A helical minibinder against a TetR family regulator

A protein surface rich in charged side chains is well solvated, and a binder must compensate for the water it displaces. This site, on a TetR family transcriptional regulator from Parvibaculaceae, posed that problem across a largely helical surface where acidic and basic groups lay among alanines and aromatic rings.

Target sequence: MKSAKGKKRAEEILDAATQILVEEGYGGFSMRRVAEALSMRLSNVQYYFGGPGELLSALFDRALERSIAAFKSRPAQGSLEDLIRFILDEQQPQDYCLMFWELWALAARDEEINAVMARYYAQYQKQIEYVLSKAVPGLAPGARRRRAVLIMSLMEGLSLFRGVEGRLDIPARQLDKDVVEAVTRIAAG

Starting binder, 65 residues: MTEDEKEEAKSLRYLIRVLKRLVERKERRAPNYPDNPEVQERYKDEIKNIKKEIRSKERELRALQ

This is the structural model for those sequences.
Amino acid sequence: MKSAKGKKRAEEILDAATQILVEEGYGGFSMRRVAEALSMRLSNVQYYFGGPGELLSALFDRALERSIAAFKSRPAQGSLEDLIRFILDEQQPQDYCLMFWELWALAARDEEINAVMARYYAQYQKQIEYVLSKAVPGLAPGARRRRAVLIMSLMEGLSLFRGVEGRLDIPARQLDKDVVEAVTRIAAG
Amino acid sequence: MTEDEKEEAKSLRYLIRVLKRLVERKERRAPNYPDNPEVQERYKDEIKNIKKEIRSKERELRALQ
Repeated sequence: MKSAKGKKRAEEILDAATQILVEEGYGGFSMRRVAEALSMRLSNVQYYFGGPGELLSALFDRALERSIAAFKSRPAQGSLEDLIRFILDEQQPQDYCLMFWELWALAARDEEINAVMARYYAQYQKQIEYVLSKAVPGLAPGARRRRAVLIMSLMEGLSLFRGVEGRLDIPARQLDKDVVEAVTRIAAG
Repeated sequence: MTEDEKEEAKSLRYLIRVLKRLVERKERRAPNYPDNPEVQERYKDEIKNIKKEIRSKERELRALQ
């Protein structure tokens, strides 16, 4: 397969790898499956990623950088509700949830994947703390940190149910309003 | 320094160590692709971003001490 003009070949490989990870899980993930999906020789994939560990790490690095960029593209003066609704919208595509569930599982036993996870949640917490500092002026730094961690934990826990069709017997839109209310209560203490 | 600040500093030191080890790993891998400028640029960008993150966390740590 030839790379399109203006698109890097590594990006094409990462796109295919992401799709395989999302559709088949880590159990279906391999360099050969990626090469097959792109009609490439295995050696051509290996020219960019020497092995499955490097490919997987690069895939999560890219996902991390895209998530950080999305957080940072938000208006600087956005409210706590705006932040929460942004996060809920990011959870709507099922592949975001599935990909991050794989990240969570792999990070437990892979030092490099753990570093990617640590980078992601450090930035996530920082974004919530920033919004809390504006929404609840005068909140002590320790309390702000703890409330940010609680909000982050709630949002991540929700992804377990929002990321899979049919796990909830109520409309997600109804839950979104209750989530905003719950987060507001956590922020207020 | 409060007890909360002591725990925050411990967490920051751990995170900084994790990030530095990640940079080292990527620096060791980049030479494995001497003839692939696309891979070289990717590693260069990744390392640059992580180093910025390290500097940011080091500033936060100094502010607690």

All structures were computed, and every binding outcome was a prediction drawn from a modeled interface rather than a measurement. Each design was compared with the parent sequence, the best one found up to that point.

(1) The L15F+R21E design was predicted to perform far worse against the target than the parent sequence. In the binder's first helix, Leu15 had rested on target Ala118, and Arg21 had formed a salt bridge with target Glu111. The mutant could not be placed reliably. A carboxylate facing Glu111 was plausibly repelled, and the larger ring may have fitted poorly, but the two effects were not separated.

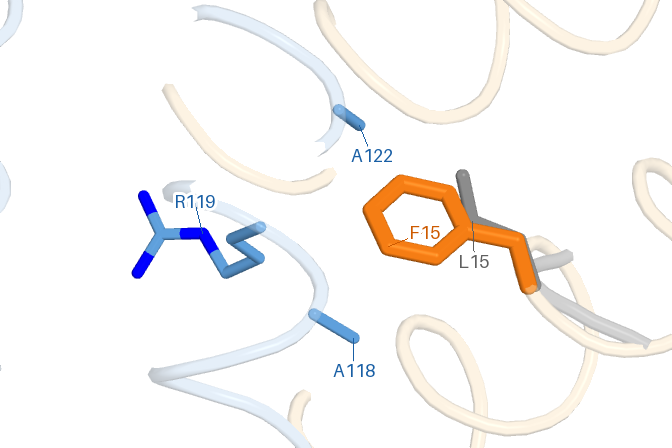
L15F laid onto the parent pose, with the old side chain gray, the new one orange, and target Ala118, Arg119 and Ala122 blue. Dashes in these pictures mark polar contacts in a single prediction; the text follows the consensus of the predictions, so the two can differ.

(2) N36W+K57I left the parent sequence as much the better predicted binder. Asn36, in the binder's loop, had hydrogen-bonded to the backbone of target Tyr47 and lain against Tyr47 and Tyr48, whereas Lys57 in the second helix only grazed target Ala122. No dependable complex emerged. Replacing a compact amide with a bulky indole was a plausible cause, though Ile57 may have contributed.

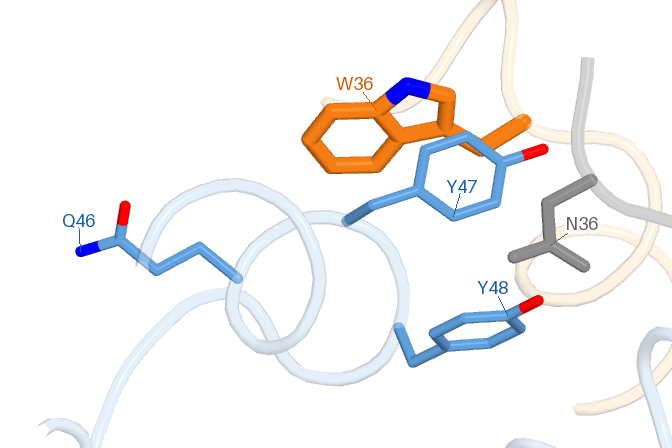
N36W beside target Gln46, Tyr47 and Tyr48.

(3) When R29I was applied, modeled binding weakened sharply. Arg29, late in the binder's first helix, had lain against target Glu54 and paired with target Glu112. The mutant's position was uncertain, but a short, branched hydrocarbon offered neither the reach nor the charge that these carboxylates appeared to require.

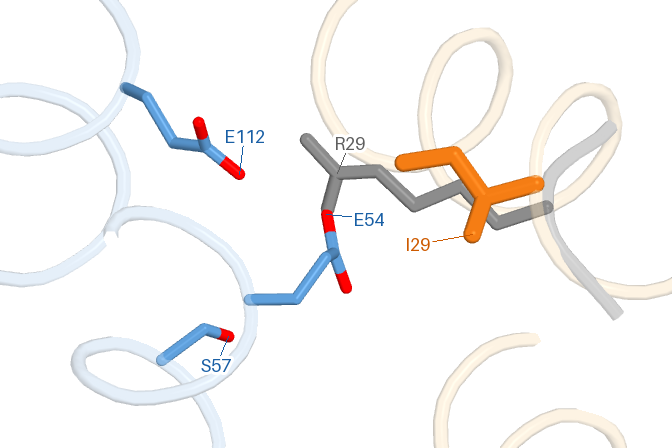
R29I with target Glu54, Ser57 and Glu112.

(4) Modeling D35L+N36I suggested much poorer binding. Both binder loop residues had hydrogen-bonded to target Tyr47, Asp35 through its own backbone. Leucine could in principle have kept that bond, but isoleucine lacked the amide of Asn36, and either mutation might have reshaped the loop. Without a trustworthy structure, this remained inference.

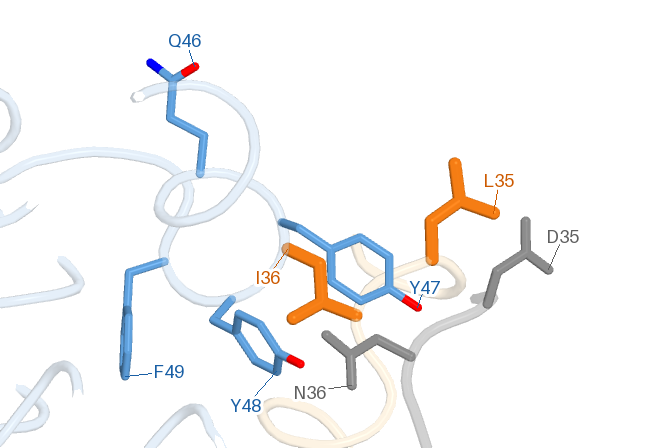
D35L+N36I laid onto the parent pose, near target Gln46, Tyr47, Tyr48 and Phe49.

(5) With L15V+E53K, the predicted complex seemed far more loosely bound and had no well-defined arrangement. Valine shortened the binder side chain that had reached target Ala118. Glu53, in the second helix, had formed a salt bridge with target Arg119 despite lying near target Glu65. Lysine might have suited Glu65, but presumably turned attraction to Arg119 into repulsion.

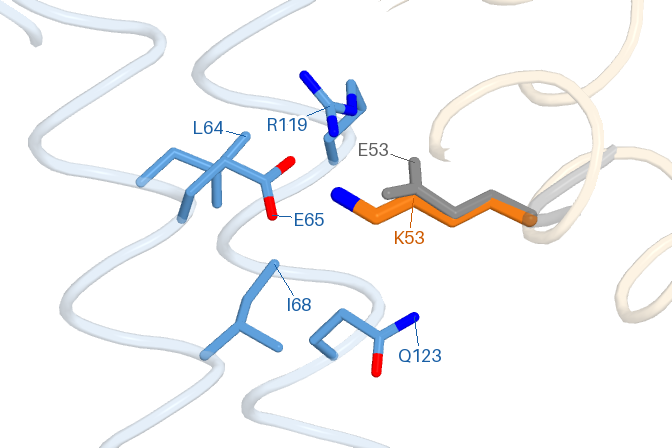
E53K laid onto the parent pose, near target Glu65, Arg119 and Gln123.

(6) With E8Y, affinity for the target was expected to increase. Glu8, early in the binder's first helix, had leaned on target Arg145 without forming a salt bridge. Tyrosine kept that contact and added a hydrogen bond to target Lys126, its ring and hydroxyl apparently serving one neighbor each. E8Y entered the parent sequence.

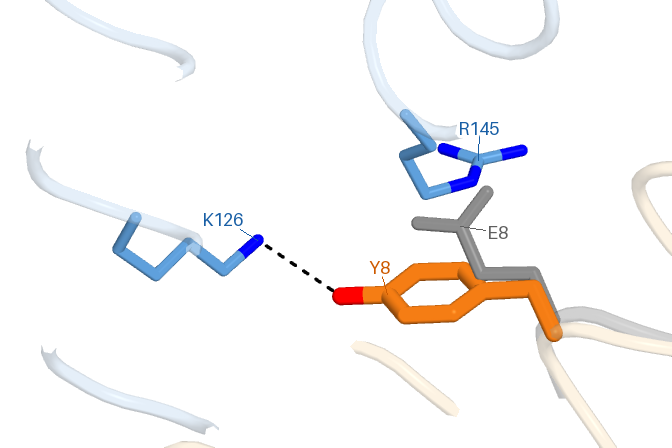
E8Y with target Lys126 and Arg145.

(7) The A30I design performed better than the parent sequence in the prediction and was carried forward. Neither side chain at this first-helix position made lasting contact with the target. Elsewhere, binder Tyr33 and Asn36 lost their packing against target Tyr48, as did binder Glu38 against target Lys8. The contacts did not explain the gain.

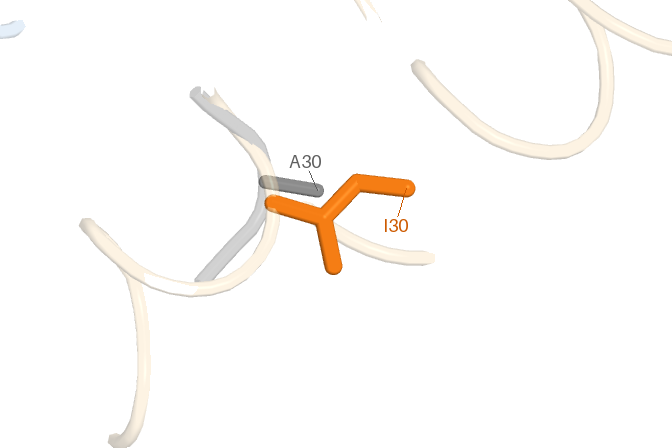
A30I, with no target residue near enough to be drawn.

(8) R42K+I50L left the parent sequence as the better predicted binder. In the second helix, Arg42 had rested against target Phe49, a contact that lysine did not sustain, while Leu50 met target Arg119 as isoleucine had. A flat guanidinium group may have suited the aromatic residue better, although the altered branching at position 50 could also have mattered. A like-charge approach between binder Lys57 and target Lys126 disappeared without rescuing the design.

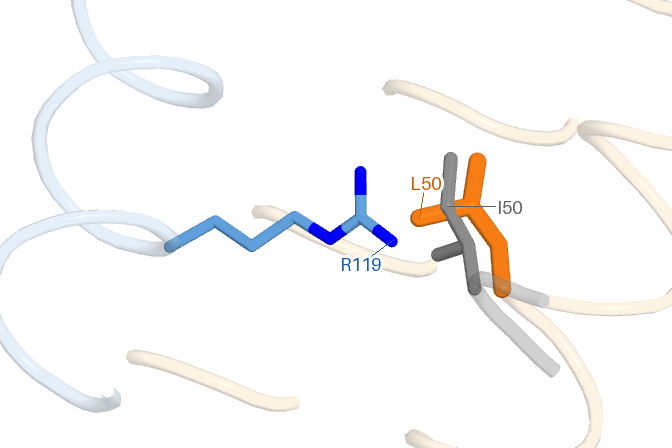
I50L beside target Arg119.

(9) When L19S+E38V was applied, modeled binding strengthened. Leu19 in the first helix had pressed against target Arg119, which serine only brushed. Early in the second helix, Glu38 had touched target Gly6 and Lys7 and hydrogen-bonded to the Lys7 backbone; valine gave up the bond but extended the packing to target Ser3. Binder Leu15 also gained contact with target Ala122, and binder Asn36 regained target Tyr48, suggesting closer seating overall. Both mutations were kept, their separate contributions unknown.

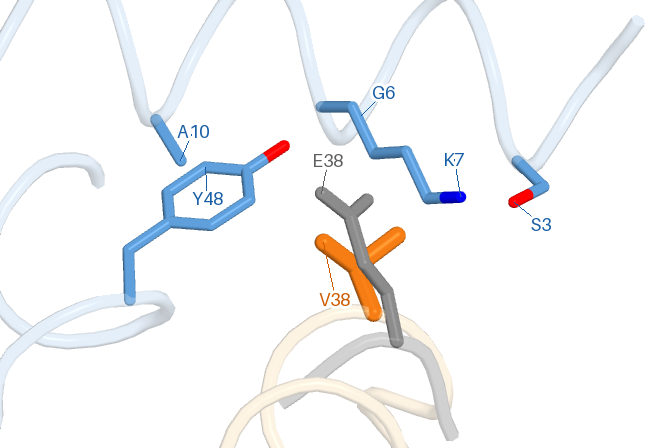
E38V among target Ser3, Gly6, Lys7, Ala10 and Tyr48.

(10) Modeling R21K+Y33R suggested far poorer binding and gave no credible placement. Tyr33 in the binder's loop had packed against target Tyr47 while hydrogen-bonding to target Glu54 and the Gly50 backbone. Arginine probably could not reproduce that geometry, despite a charge complementary to Glu54. Lys21 conserved the charge facing target Glu111, but its shorter reach may have added to the loss.

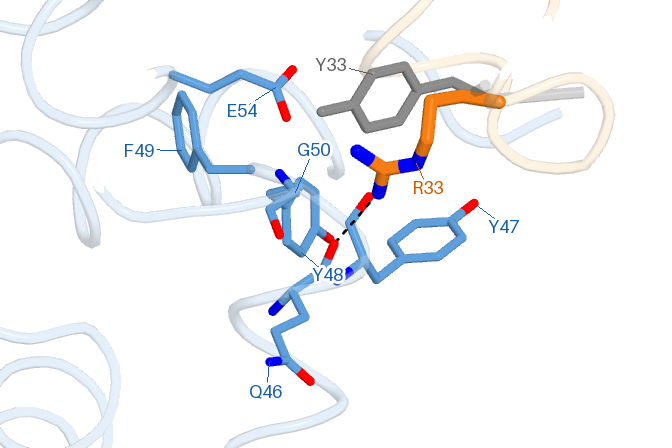
Y33R with target Tyr47, Tyr48, Gly50 and Glu54.

(11) With P37E, the modeled complex seemed about as tightly bound as before. At the start of the binder's second helix, neither proline nor glutamate engaged the target steadily. Both are common in a helix's first turn, which may explain the tolerance. The parent sequence kept Pro37.

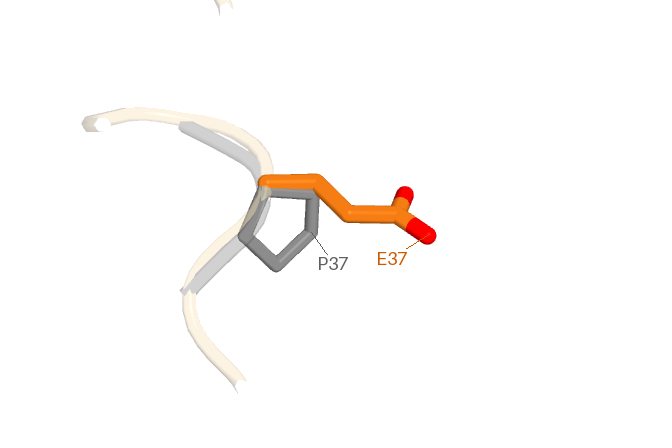
P37E, with no target residue within drawing distance.

(12) With S19R, affinity was expected to fall steeply, and the binder's orientation became uncertain. Binder position 19 faced target Arg119 and had accommodated both leucine and serine, which are uncharged. Arginine probably brought a long, positive side chain too close to another.

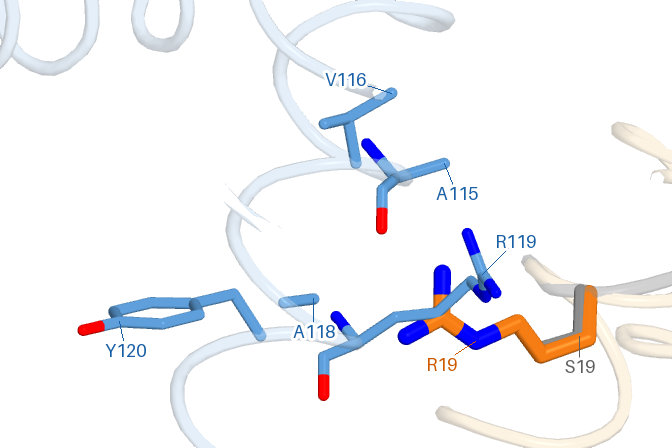
S19R laid onto the parent pose, near target Ala115, Ala118 and Arg119.

(13) The Y8H+N49T design was predicted to perform far worse than the parent sequence, and yielded no reliable complex. The smaller histidine may have been unable to span target Arg145 and Lys126 as binder Tyr8 had. Asn49 had no persistent target contact, but a β-branched threonine could have unsettled the binder's second helix.

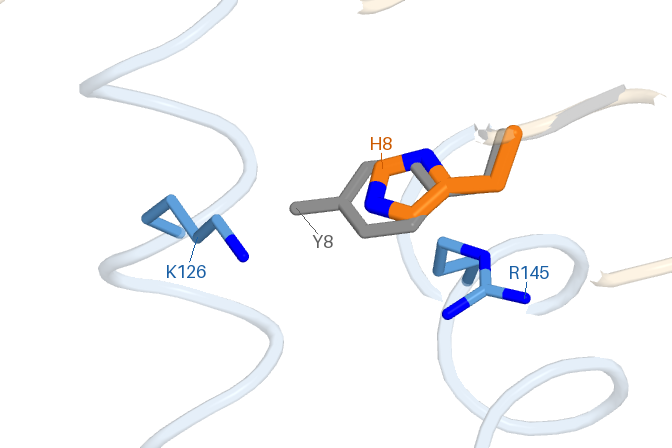
Y8H laid onto the parent pose, with target Lys126 and Arg145.

(14) R29I, repeated in the newer background, again left the parent sequence as by far the better predicted binder. Binder Arg29 by then formed salt bridges with both target Glu54 and Glu112, and the mutant once more found no convincing position. The intervening gains had apparently not made this charge pairing dispensable.

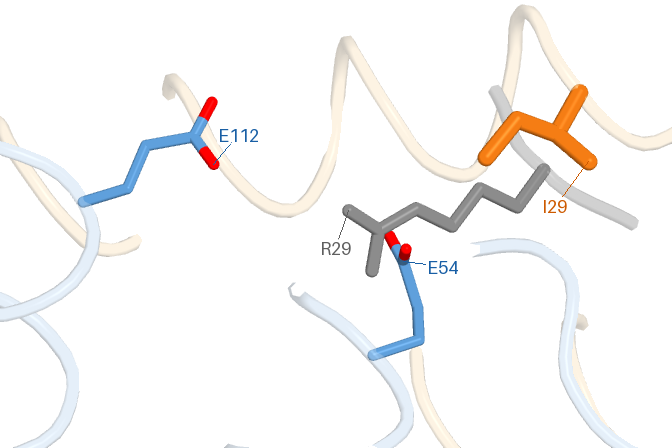
R29I with target Glu54 and Glu112.

(15) When R25K+K57W was applied, computed binding strengthened, and both mutations were retained. In the first helix, Lys25 still lay against target Glu112 but lost the salt bridges that arginine had made with Glu111 and Glu112. In the second, Trp57 settled against target Arg119, whereas Lys57 had lacked a steady partner, and binder Glu53 gained a hydrogen bond to target Gln123. Indole rings pair well with arginine, which may have outweighed the lost bridges, though neither mutation was tested alone.

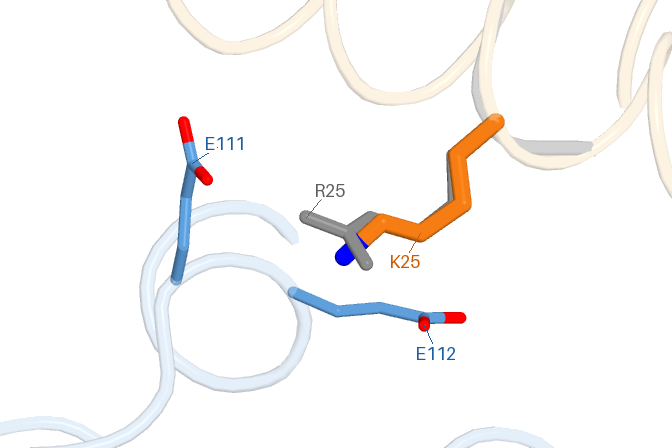
R25K beside target Glu111 and Glu112.

The best design overall carried E8Y+L19S+R25K+A30I+E38V+K57W and was predicted to bind far better than the starting sequence, with a confidently modeled interface.

Final sequence: MTEDEKEYAKSLRYLIRVSKRLVEKKERRIPNYPDNPVVQERYKDEIKNIKKEIRSWERELRALQ

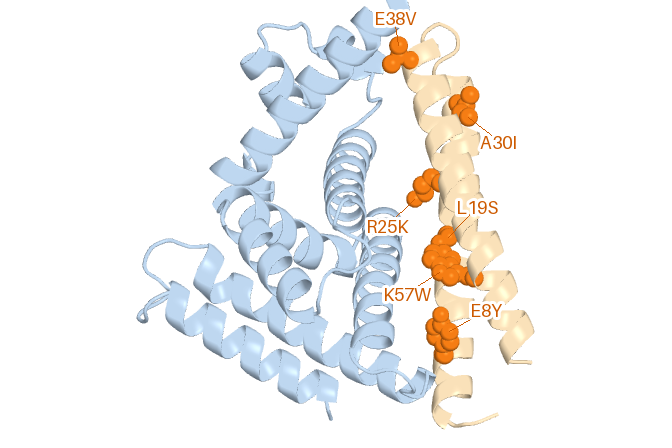
The final complex, with the target pale blue, the binder pale orange and the mutated side chains as orange spheres.

For this target, the predictions favored arginine at binder position 29, between target Glu54 and Glu112, and tyrosine at position 8, against target Lys126 and Arg145. Single mutations supported both, as well as the unexplained preference for Ile30. Evidence from paired mutations, which was less direct, favored keeping the binder's hydrogen-bonding loop (Tyr33, Asp35 and Asn36), Leu15 over the target's alanines, and Arg21, Arg42 and Glu53 opposite target Glu111, Phe49 and Arg119, respectively. It also supported a compact hydrophobic residue at binder position 38, a large aromatic one at 57 and an uncharged one at 19. The changes to avoid, by these predictions, were reversing the charges in salt bridges, placing a cation beside target Arg119, and putting hydrophobic side chains at binder positions 29 or 36.